User: The target is the UPF0735 ACT domain-containing protein DIW34_00350, from Lachnospiraceae.

Target sequence: MSNPSEYFVVRTKALPEVLKKVVEVKRLLEAEKGLSVAEAADRVGISRSSFYKYKEDILPFYDNSKGKTITLIVQMRDVLGNLAKICSTVSSYNANILTIHQSIPINGIATLTLSIEVREDTSDINAMIHEIEALPNIQYVKILAQESMPG

Starting minibinder: SRREEAVRQIYEMLRAVLELIRQHDPSSRRGFAQHKAALSRFLAEYGDDEELYDLAEALLQMVEKALRQ

Co-folded model of the target and the binder:
Amino acid sequence: MSNPSEYFVVRTKALPEVLKKVVEVKRLLEAEKGLSVAEAADRVGISRSSFYKYKEDILPFYDNSKGKTITLIVQMRDVLGNLAKICSTVSSYNANILTIHQSIPINGIATLTLSIEVREDTSDINAMIHEIEALPNIQYVKILAQESMPG
Amino acid sequence: SRREEAVRQIYEMLRAVLELIRQHDPSSRRGFAQHKAALSRFLAEYGDDEELYDLAEALLQMVEKALRQ
């Protein structure tokens, strides 16, 4: 019997397609408030039962190695209020916002592009992103993770 | 308008504070101290505007954290 706390890191190409789709469903549910599991699973092309079977057993890997950067694309209303909360959240996880770019709002909805530096003392990145996704008036968060910034 | 000017000001301070944090340099302490003072004045002037207050306060906390290191 394997050690229940044991985890492995594997390259994406080594994963069965169903596991990749489970991660995609988790991302949709985090990004779109009010989206049901049934709707998300249907969009991605897996059954609800497959999603529930694996959802606790596979997580995206975010490397906390020094110099790693992630990019978040956040679509939101109430930009100033949410910007304050985003800055506070990133700081509370000991990550650094490197850049902020904001689109011109359309119908009160703006797109914010954040480049975030992941440090050795940065806390759980998944928890940080989840907390940002949970803020009021966030329409969605898209993660464009990058392992390192080329010099 | 006055509010539009305040929004421009807080965004300029945000960019400046982020640059100081990115530099990760002991010489940045004077810049952090300057922005602490500027953010305190901003809070005093615009404290009744909840959105501006919240952003300025978040920036102030970031500056104060940087100064304690």

All structures and outcomes here are computed predictions, not experimental measurements.

What happens to the binder with phenylalanine in place of Leu14, tyrosine in place of Glu51 and leucine in place of Lys65?

Reply: This mutant ranks far lower, so the start remains the working design. Originally, Leu14 meets the target's Ile100, Glu51 lies by its Asp78 and Leu80, and Lys65 hydrogen-bonds to its Asn94 and Ser91 backbone. A leucine side chain cannot make those bonds, but the mutant has no reliable pose, and no single mutation can be blamed.

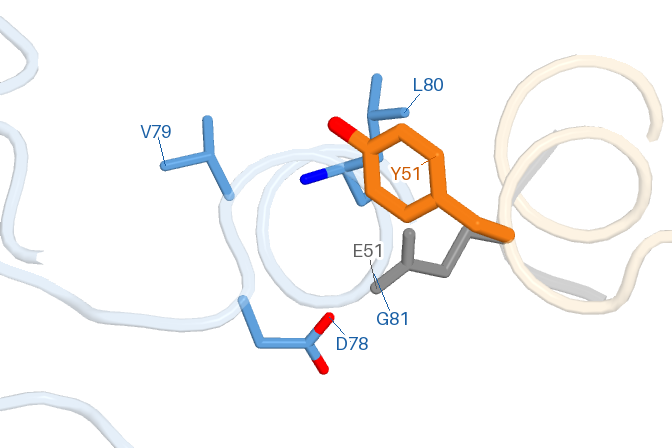
Tyrosine in place of Glu51, overlaid on the earlier pose, with the old side chain gray, the new one orange and target Asp78, Val79, Leu80 and Gly81 blue. The close-ups each come from a single predicted structure, whose polar contacts are dashed; a bond that most other predictions lack is treated as absent in the text.

User: What about valine in place of Leu18?

Reply: The predicted effect is neutral, and leucine stays. From the binder's first helix, Leu18 rests against the target's strand residues Ile97 and Ile100. Valine keeps both and adds Leu98, so a smaller hydrophobic side chain seems sufficient.

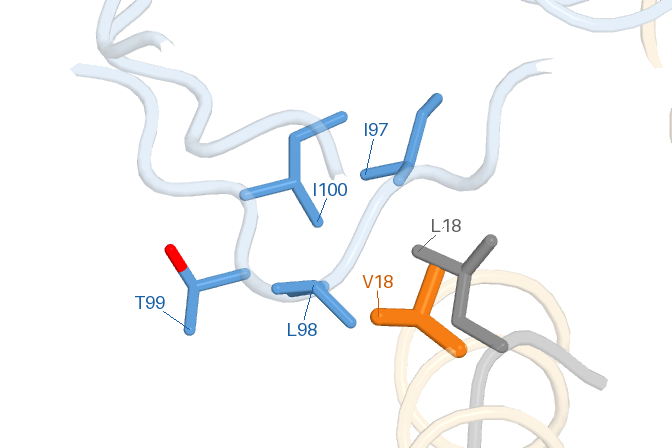
Valine in place of Leu18, beside target Ile97, Leu98, Thr99 and Ile100.

User: And alanine in place of Glu51, lysine in place of Leu52 and leucine in place of Gln61?

Reply: That is a far poorer predicted binder, and it is dropped. All three sit in the third helix, where Glu51 contacts the target's Leu80, Leu52 grazes it and Gln61 has no consistent partner. Lysine may be unwelcome near that nonpolar residue, but without a trustworthy pose the cause stays open.

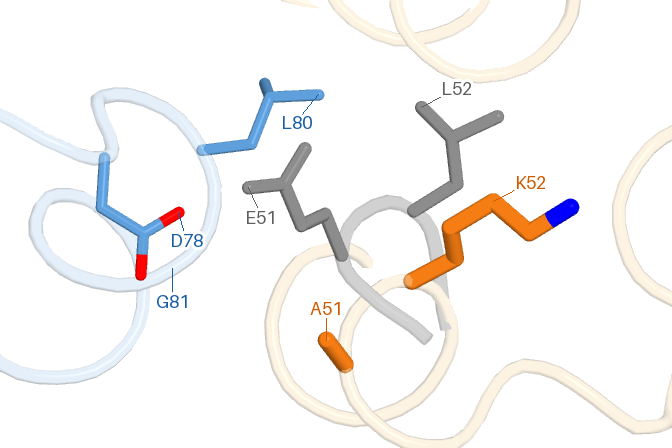
Alanine in place of Glu51 and lysine in place of Leu52, near target Asp78, Leu80 and Gly81.

User: How does isoleucine in place of Leu14 fare?

Reply: It ranks lower and is not kept. Leu14, in the first helix, sits against the target's Ile100, whereas isoleucine only brushes Ile100 and Leu83. The two side chains are the same size, so branching closer to the backbone probably spoils the fit.

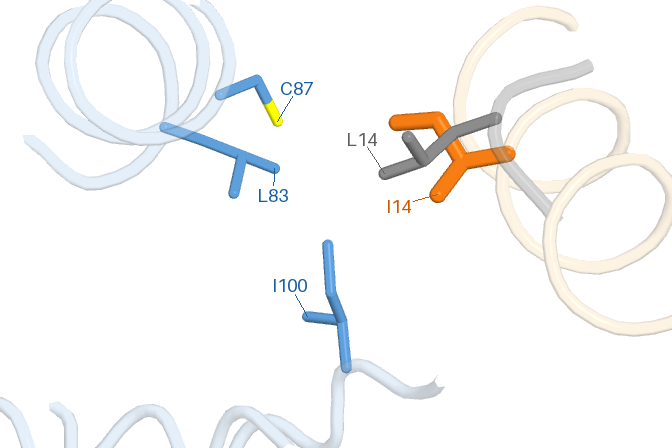
Isoleucine in place of Leu14, with target Leu83, Cys87 and Ile100.

User: What does glycine in place of Glu51 do?

Reply: The rank is about the same, so the working design stands. Glycine removes a negative charge near the target's Asp78 but gives up most of the contact with its Leu80. Relief from repulsion may be offset by lost packing and glycine's poor support for helices.

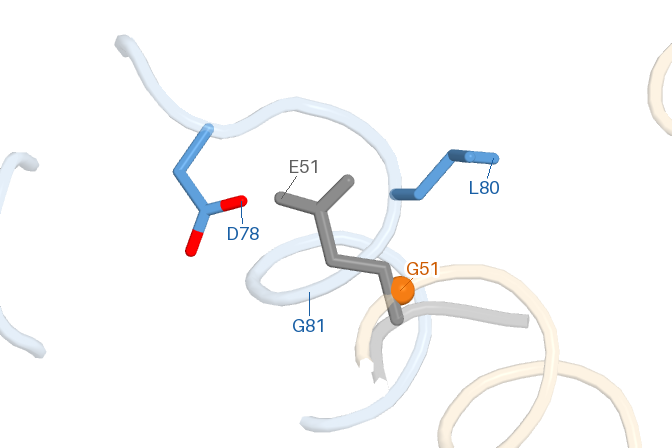
Glycine in place of Glu51, near target Asp78, Leu80 and Gly81.

User: What about lysine in place of Arg3, methionine in place of Leu14, glutamine in place of Leu52 and glycine in place of Leu55?

Reply: The predicted effect is strongly negative, and none is retained. Beforehand, Arg3 and Leu52 skim the target's Leu80, Leu14 meets its Ile100, and Leu55 covers its helical Leu83 and Ala84. The mutant cannot be placed with confidence. Glycine would strip away a hydrophobic contact from the third helix, a plausible cause that is not tested alone.

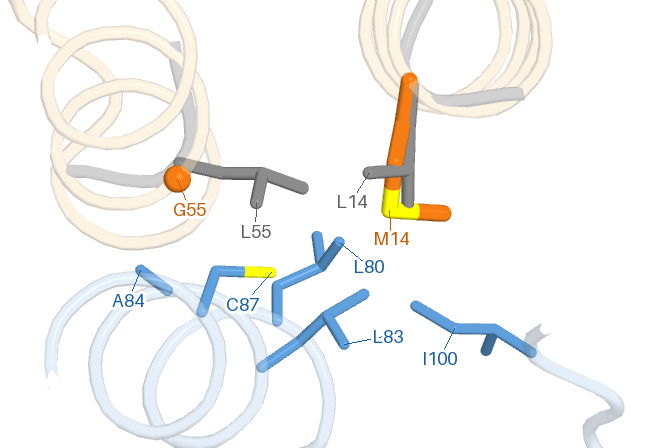
Glycine in place of Leu55 and methionine in place of Leu14, overlaid on the earlier pose with target Leu83, Ala84 and Ile100.

User: And lysine in place of Val7?

Reply: This is a poorer predicted binder, so valine stays. Val7, in the first helix, only just reaches the target's Leu80, while lysine lies against it. The added contact may not repay the cost of bringing a charge beside a hydrophobic residue.

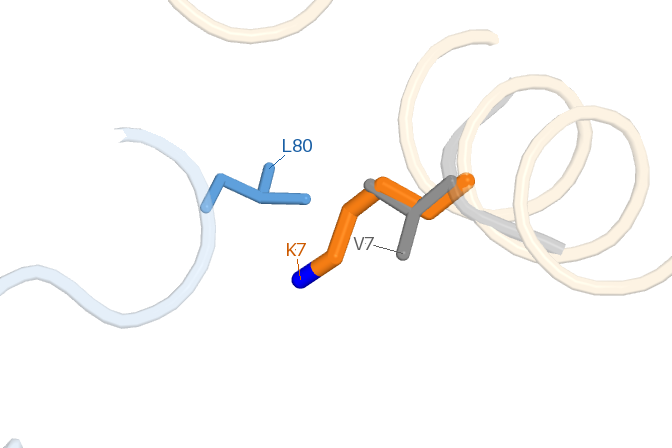
Lysine in place of Val7, beside target Leu80.

User: What does methionine in place of Leu14 do alone?

Reply: It ranks about level and is not adopted. Methionine keeps the contact with the target's Ile100 and also reaches its Leu83. Its flexible chain seems to fit where isoleucine does not, which suggests that the earlier mutant containing it suffers from the other mutations or their combination.

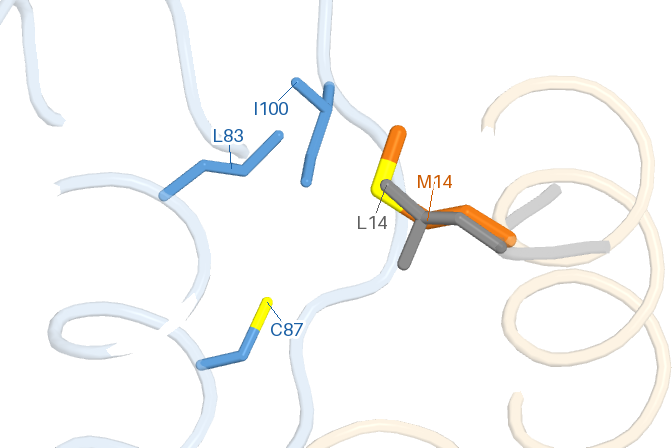
Methionine in place of Leu14, with target Leu83, Cys87 and Ile100.

User: How about arginine in place of Glu51?

Reply: The predicted effect is positive, and this becomes the working design. Glutamate puts a like charge next to the target's loop residue Asp78. Arginine instead lies against Asp78 and forms a salt bridge with it, while still contacting the target's Leu80. Since glycine is neutral here, the gain probably needs more than removal of the acid: a long, positive side chain supplies both attraction and packing.

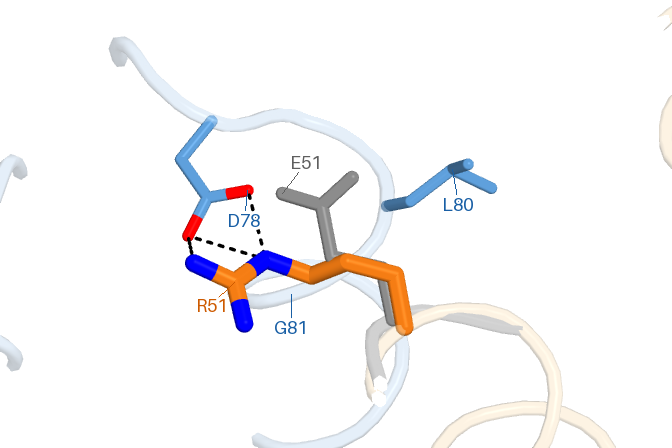
Arginine in place of Glu51, near target Asp78, Leu80 and Gly81.

User: What follows from glutamate in place of Ala33?

Reply: The rank hardly moves, and alanine remains. Neither residue has a lasting target contact from this spot in the second helix, which probably explains the indifference to charge.

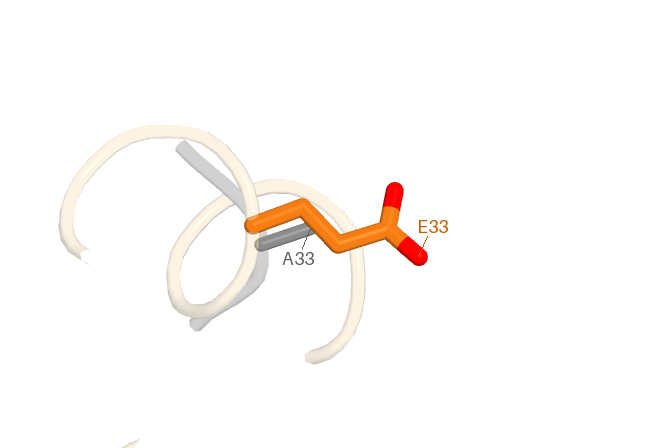
Glutamate in place of Ala33, with no target residue close enough to draw.

User: And glutamine in place of Arg15, glutamate in place of Pro26 and alanine in place of Ser28?

Reply: This mutant ranks higher, and all three mutations enter the working design. Arg15, in the first helix, only grazes the target's Ile100, whereas glutamine hydrogen-bonds to its backbone. An amide is well suited to pairing with exposed strand backbone. Positions 26 and 28, in the second helix, have no stable target contact before or after, though the replacements might favor that helix.

Elsewhere, binder Arg22 gains a hydrogen bond to the target's Leu98 backbone, Leu18 reaches its Thr99, and Leu52 settles against its Leu80. Binder Tyr11 loses its hydrogen bond to target Gln102. The credit belongs to the set, as no mutation is isolated.

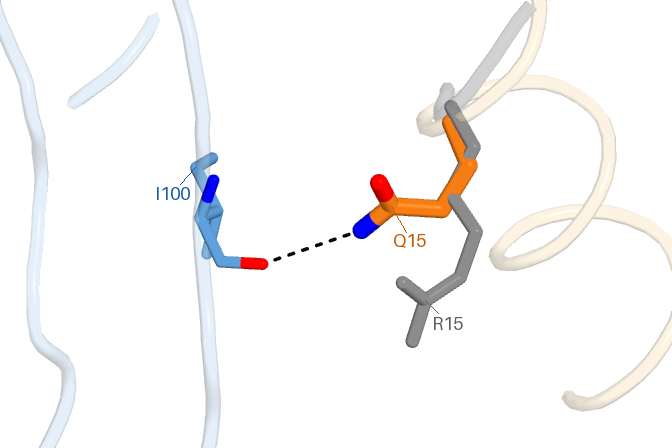
Glutamine in place of Arg15, beside target Ile100.

User: What about tyrosine in place of Arg3, serine in place of Tyr11, valine in place of Leu14 and valine in place of Ala58?

Reply: It ranks far lower and is discarded. In the working design, Arg3 brushes the target's Leu80, Tyr11 covers its Leu80 and Leu83, Leu14 spans its Leu83 and Ile100, and Ala58 faces its Ala84. Shrinking positions 11 and 14 could hollow out that packing, and valine could crowd position 58, but there is no dependable pose to check either idea against.

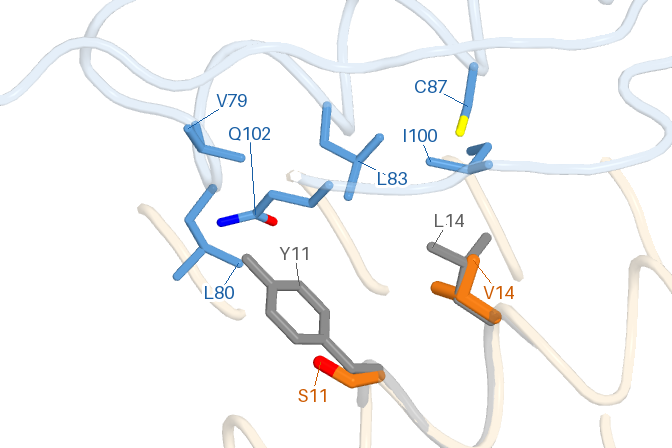
Valine in place of Leu14 and serine in place of Tyr11, overlaid on the earlier pose with target Leu80, Leu83, Ile100 and Gln102.

User: How does isoleucine in place of Leu52 compare?

Reply: It is a comparable predicted binder, and leucine is retained. Contact with the target's Leu80 becomes marginal, so close packing from this position seems dispensable.

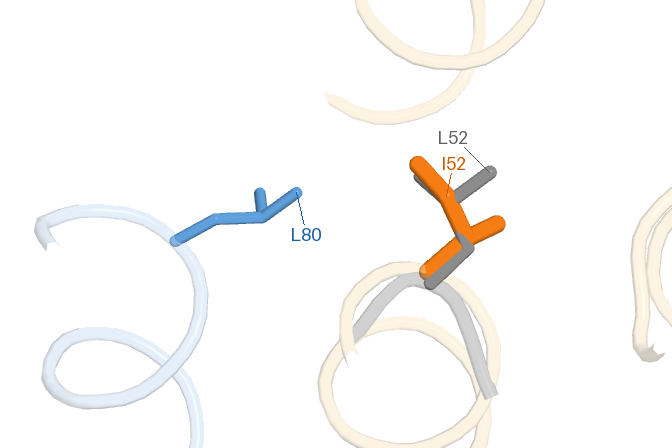
Isoleucine in place of Leu52, beside target Leu80.

User: And histidine in place of Val7, valine in place of Ile21, valine in place of Arg22 and lysine in place of Arg51?

Reply: The predicted effect is strongly negative, leaving the working design unchanged. Val22 still meets the target's Leu98 but loses the backbone hydrogen bond and the contact with its Thr99. Lys51 preserves the salt bridge to target Asp78, Val21 still touches target Asn96, and His7 makes fuller contact with target Leu80. The losses at position 22 are a reasonable suspect, though a polar residue at position 7 may also cost something.

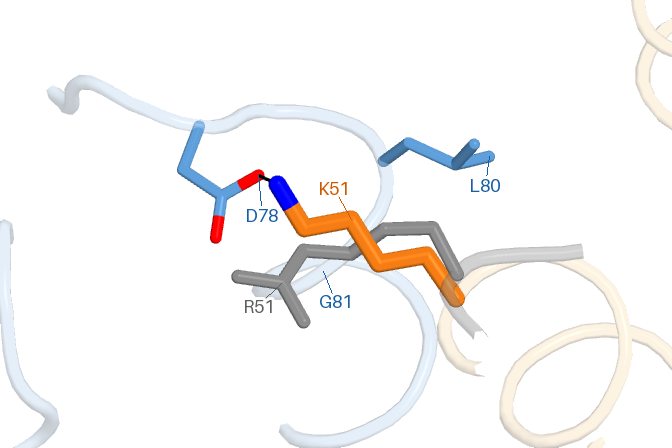
Lysine in place of Arg51, near target Asp78, Leu80 and Gly81.

User: What happens with asparagine in place of Tyr11, histidine in place of Leu18 and leucine in place of Ile21?

Reply: The result is a much poorer predicted binder, which is set aside. Before the change, Tyr11 lies on the target's Leu80 and Leu83, Leu18 on its strand from Ile97 to Ile100, and Ile21 on its Asn96. Polar histidine may suit that largely hydrophobic stretch badly, but the mutant yields no credible pose to confirm it.

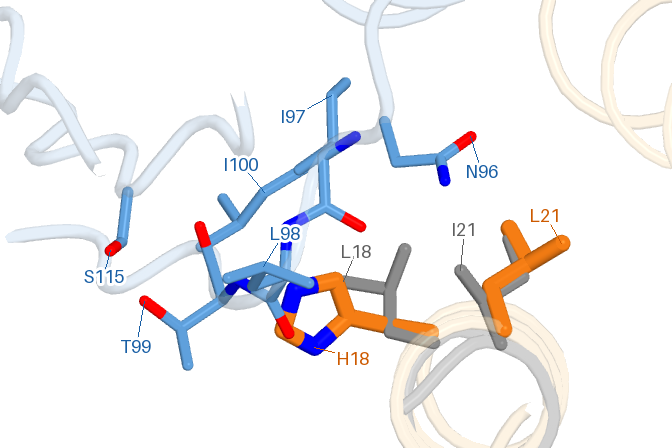
Histidine in place of Leu18 and leucine in place of Ile21, overlaid on the earlier pose with target Asn96 through Ile100.

User: What about methionine in place of Leu18, phenylalanine in place of Arg22 and glutamate in place of Asp54?

Reply: This ranks far lower and is not carried forward. Met18 retains only the target's Ile97, and Phe22 touches its Leu98 without the backbone hydrogen bond or the Thr99 contact. Glu54, like the aspartate, makes only glancing contact with the target's helix. Binder Leu52 and Met62 also lose their packing against target Leu80 and Cys87, respectively, although Tyr11 regains its bond to target Gln102. A looser hold on the strand is a likely contributor.

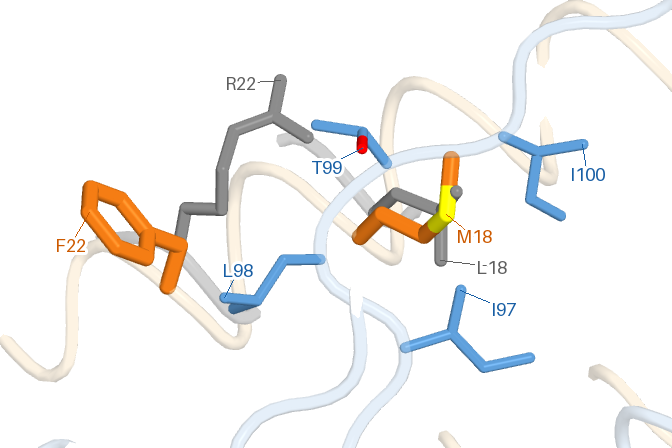
Methionine in place of Leu18 and phenylalanine in place of Arg22, with target Ile97 through Ile100.

User: And lysine in place of Tyr11?

Reply: The predicted effect is large and negative, so the working design stands. Tyrosine's ring covers the target's Leu80 and Leu83, whereas lysine merely brushes its Gln102. Binder Leu52 also loses its packing against Leu80. In this mutant, hydrophobic contact seems to be surrendered with no firm interaction in return.

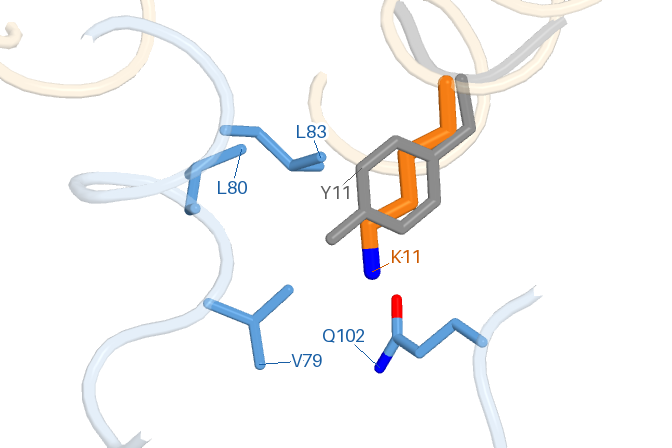
Lysine in place of Tyr11, with target Val79, Leu80, Leu83 and Gln102.

User: What about lysine in place of Tyr11 together with alanine in place of Glu12, asparagine in place of His24 and lysine in place of Glu50?

Reply: This is a better predicted binder, and it becomes the working design. Lys11 again gives up tyrosine's packing, but now hydrogen-bonds to the target's Gln102, and binder Leu52 keeps its contact with target Leu80. Positions 12, 24 and 50, in the first helix, a loop and the third helix, have no persistent target contact in either form.

Because lysine alone ranks far lower, the accompanying mutations matter, though the contacts do not show how. Removing the neighboring Glu12 might free Lys11 to face the target.

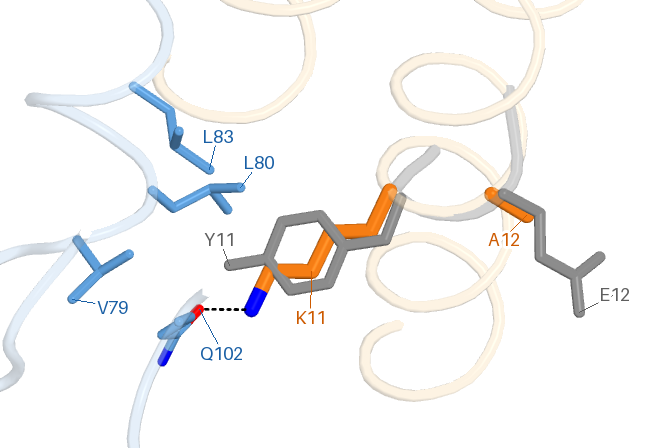
Lysine in place of Tyr11 and alanine in place of Glu12, with target Val79, Leu80, Leu83 and Gln102.

User: How does histidine in place of Tyr46 fare?

Reply: The predicted effect is negligible, and tyrosine stays. Neither ring engages the target steadily from this position in the second helix.

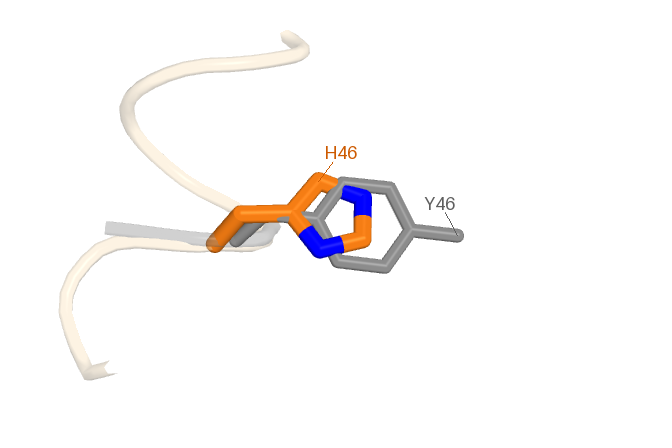
Histidine in place of Tyr46, with no target residue close enough to draw.

User: Which design is best overall?

Reply: The current working design, which ranks far higher than the start and has a confidently predicted interface. Its new residues are Lys11, Ala12, Gln15, Asn24, Glu26, Ala28, Lys50 and Arg51.

Final sequence: SRREEAVRQIKAMLQAVLELIRQNDESARRGFAQHKAALSRFLAEYGDDKRLYDLAEALLQMVEKALRQ

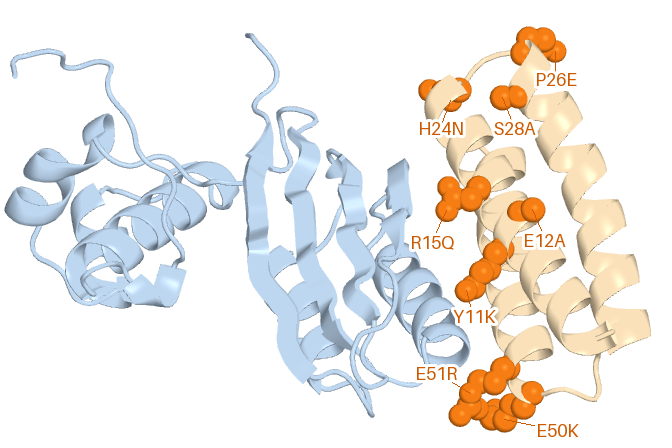
The whole final complex, with the target pale blue, the binder pale orange and side chains that differ from the start as orange spheres.

User: What does this target want from a binder?

Reply: The predictions favor a hydrophobic center bordered by polar contacts. On the binder's first helix, Leu14 meets the target's Leu83 and Ile100, Leu18 follows its strand, and Ile21 touches its Asn96. Methionine is tolerated at 14 and valine at 18. Side chains that hydrogen-bond to the strand's backbone appear favored, with Gln15 reaching target Ile100 and Arg22 reaching target Leu98. Position 11 takes either tyrosine for packing or, only with its accompanying mutations, lysine bonded to target Gln102.

On the third helix, the clearest preference is arginine at 51, opposite the target's Asp78. Nonpolar Leu52, Leu55, Ala58 and Met62 cover the target's helix from Leu80 to Cys87, and Lys65 bonds to its Ser91 and Asn94, although most of these are not tested singly.

The predictions argue against isoleucine at 14, lysine at 7, lysine alone at 11 and an acid facing the target's Asp78. Less certainly, because the evidence comes from combined mutations, they also disfavor glycine at 55, a polar residue at 18 and losing the hydrogen bond from Arg22.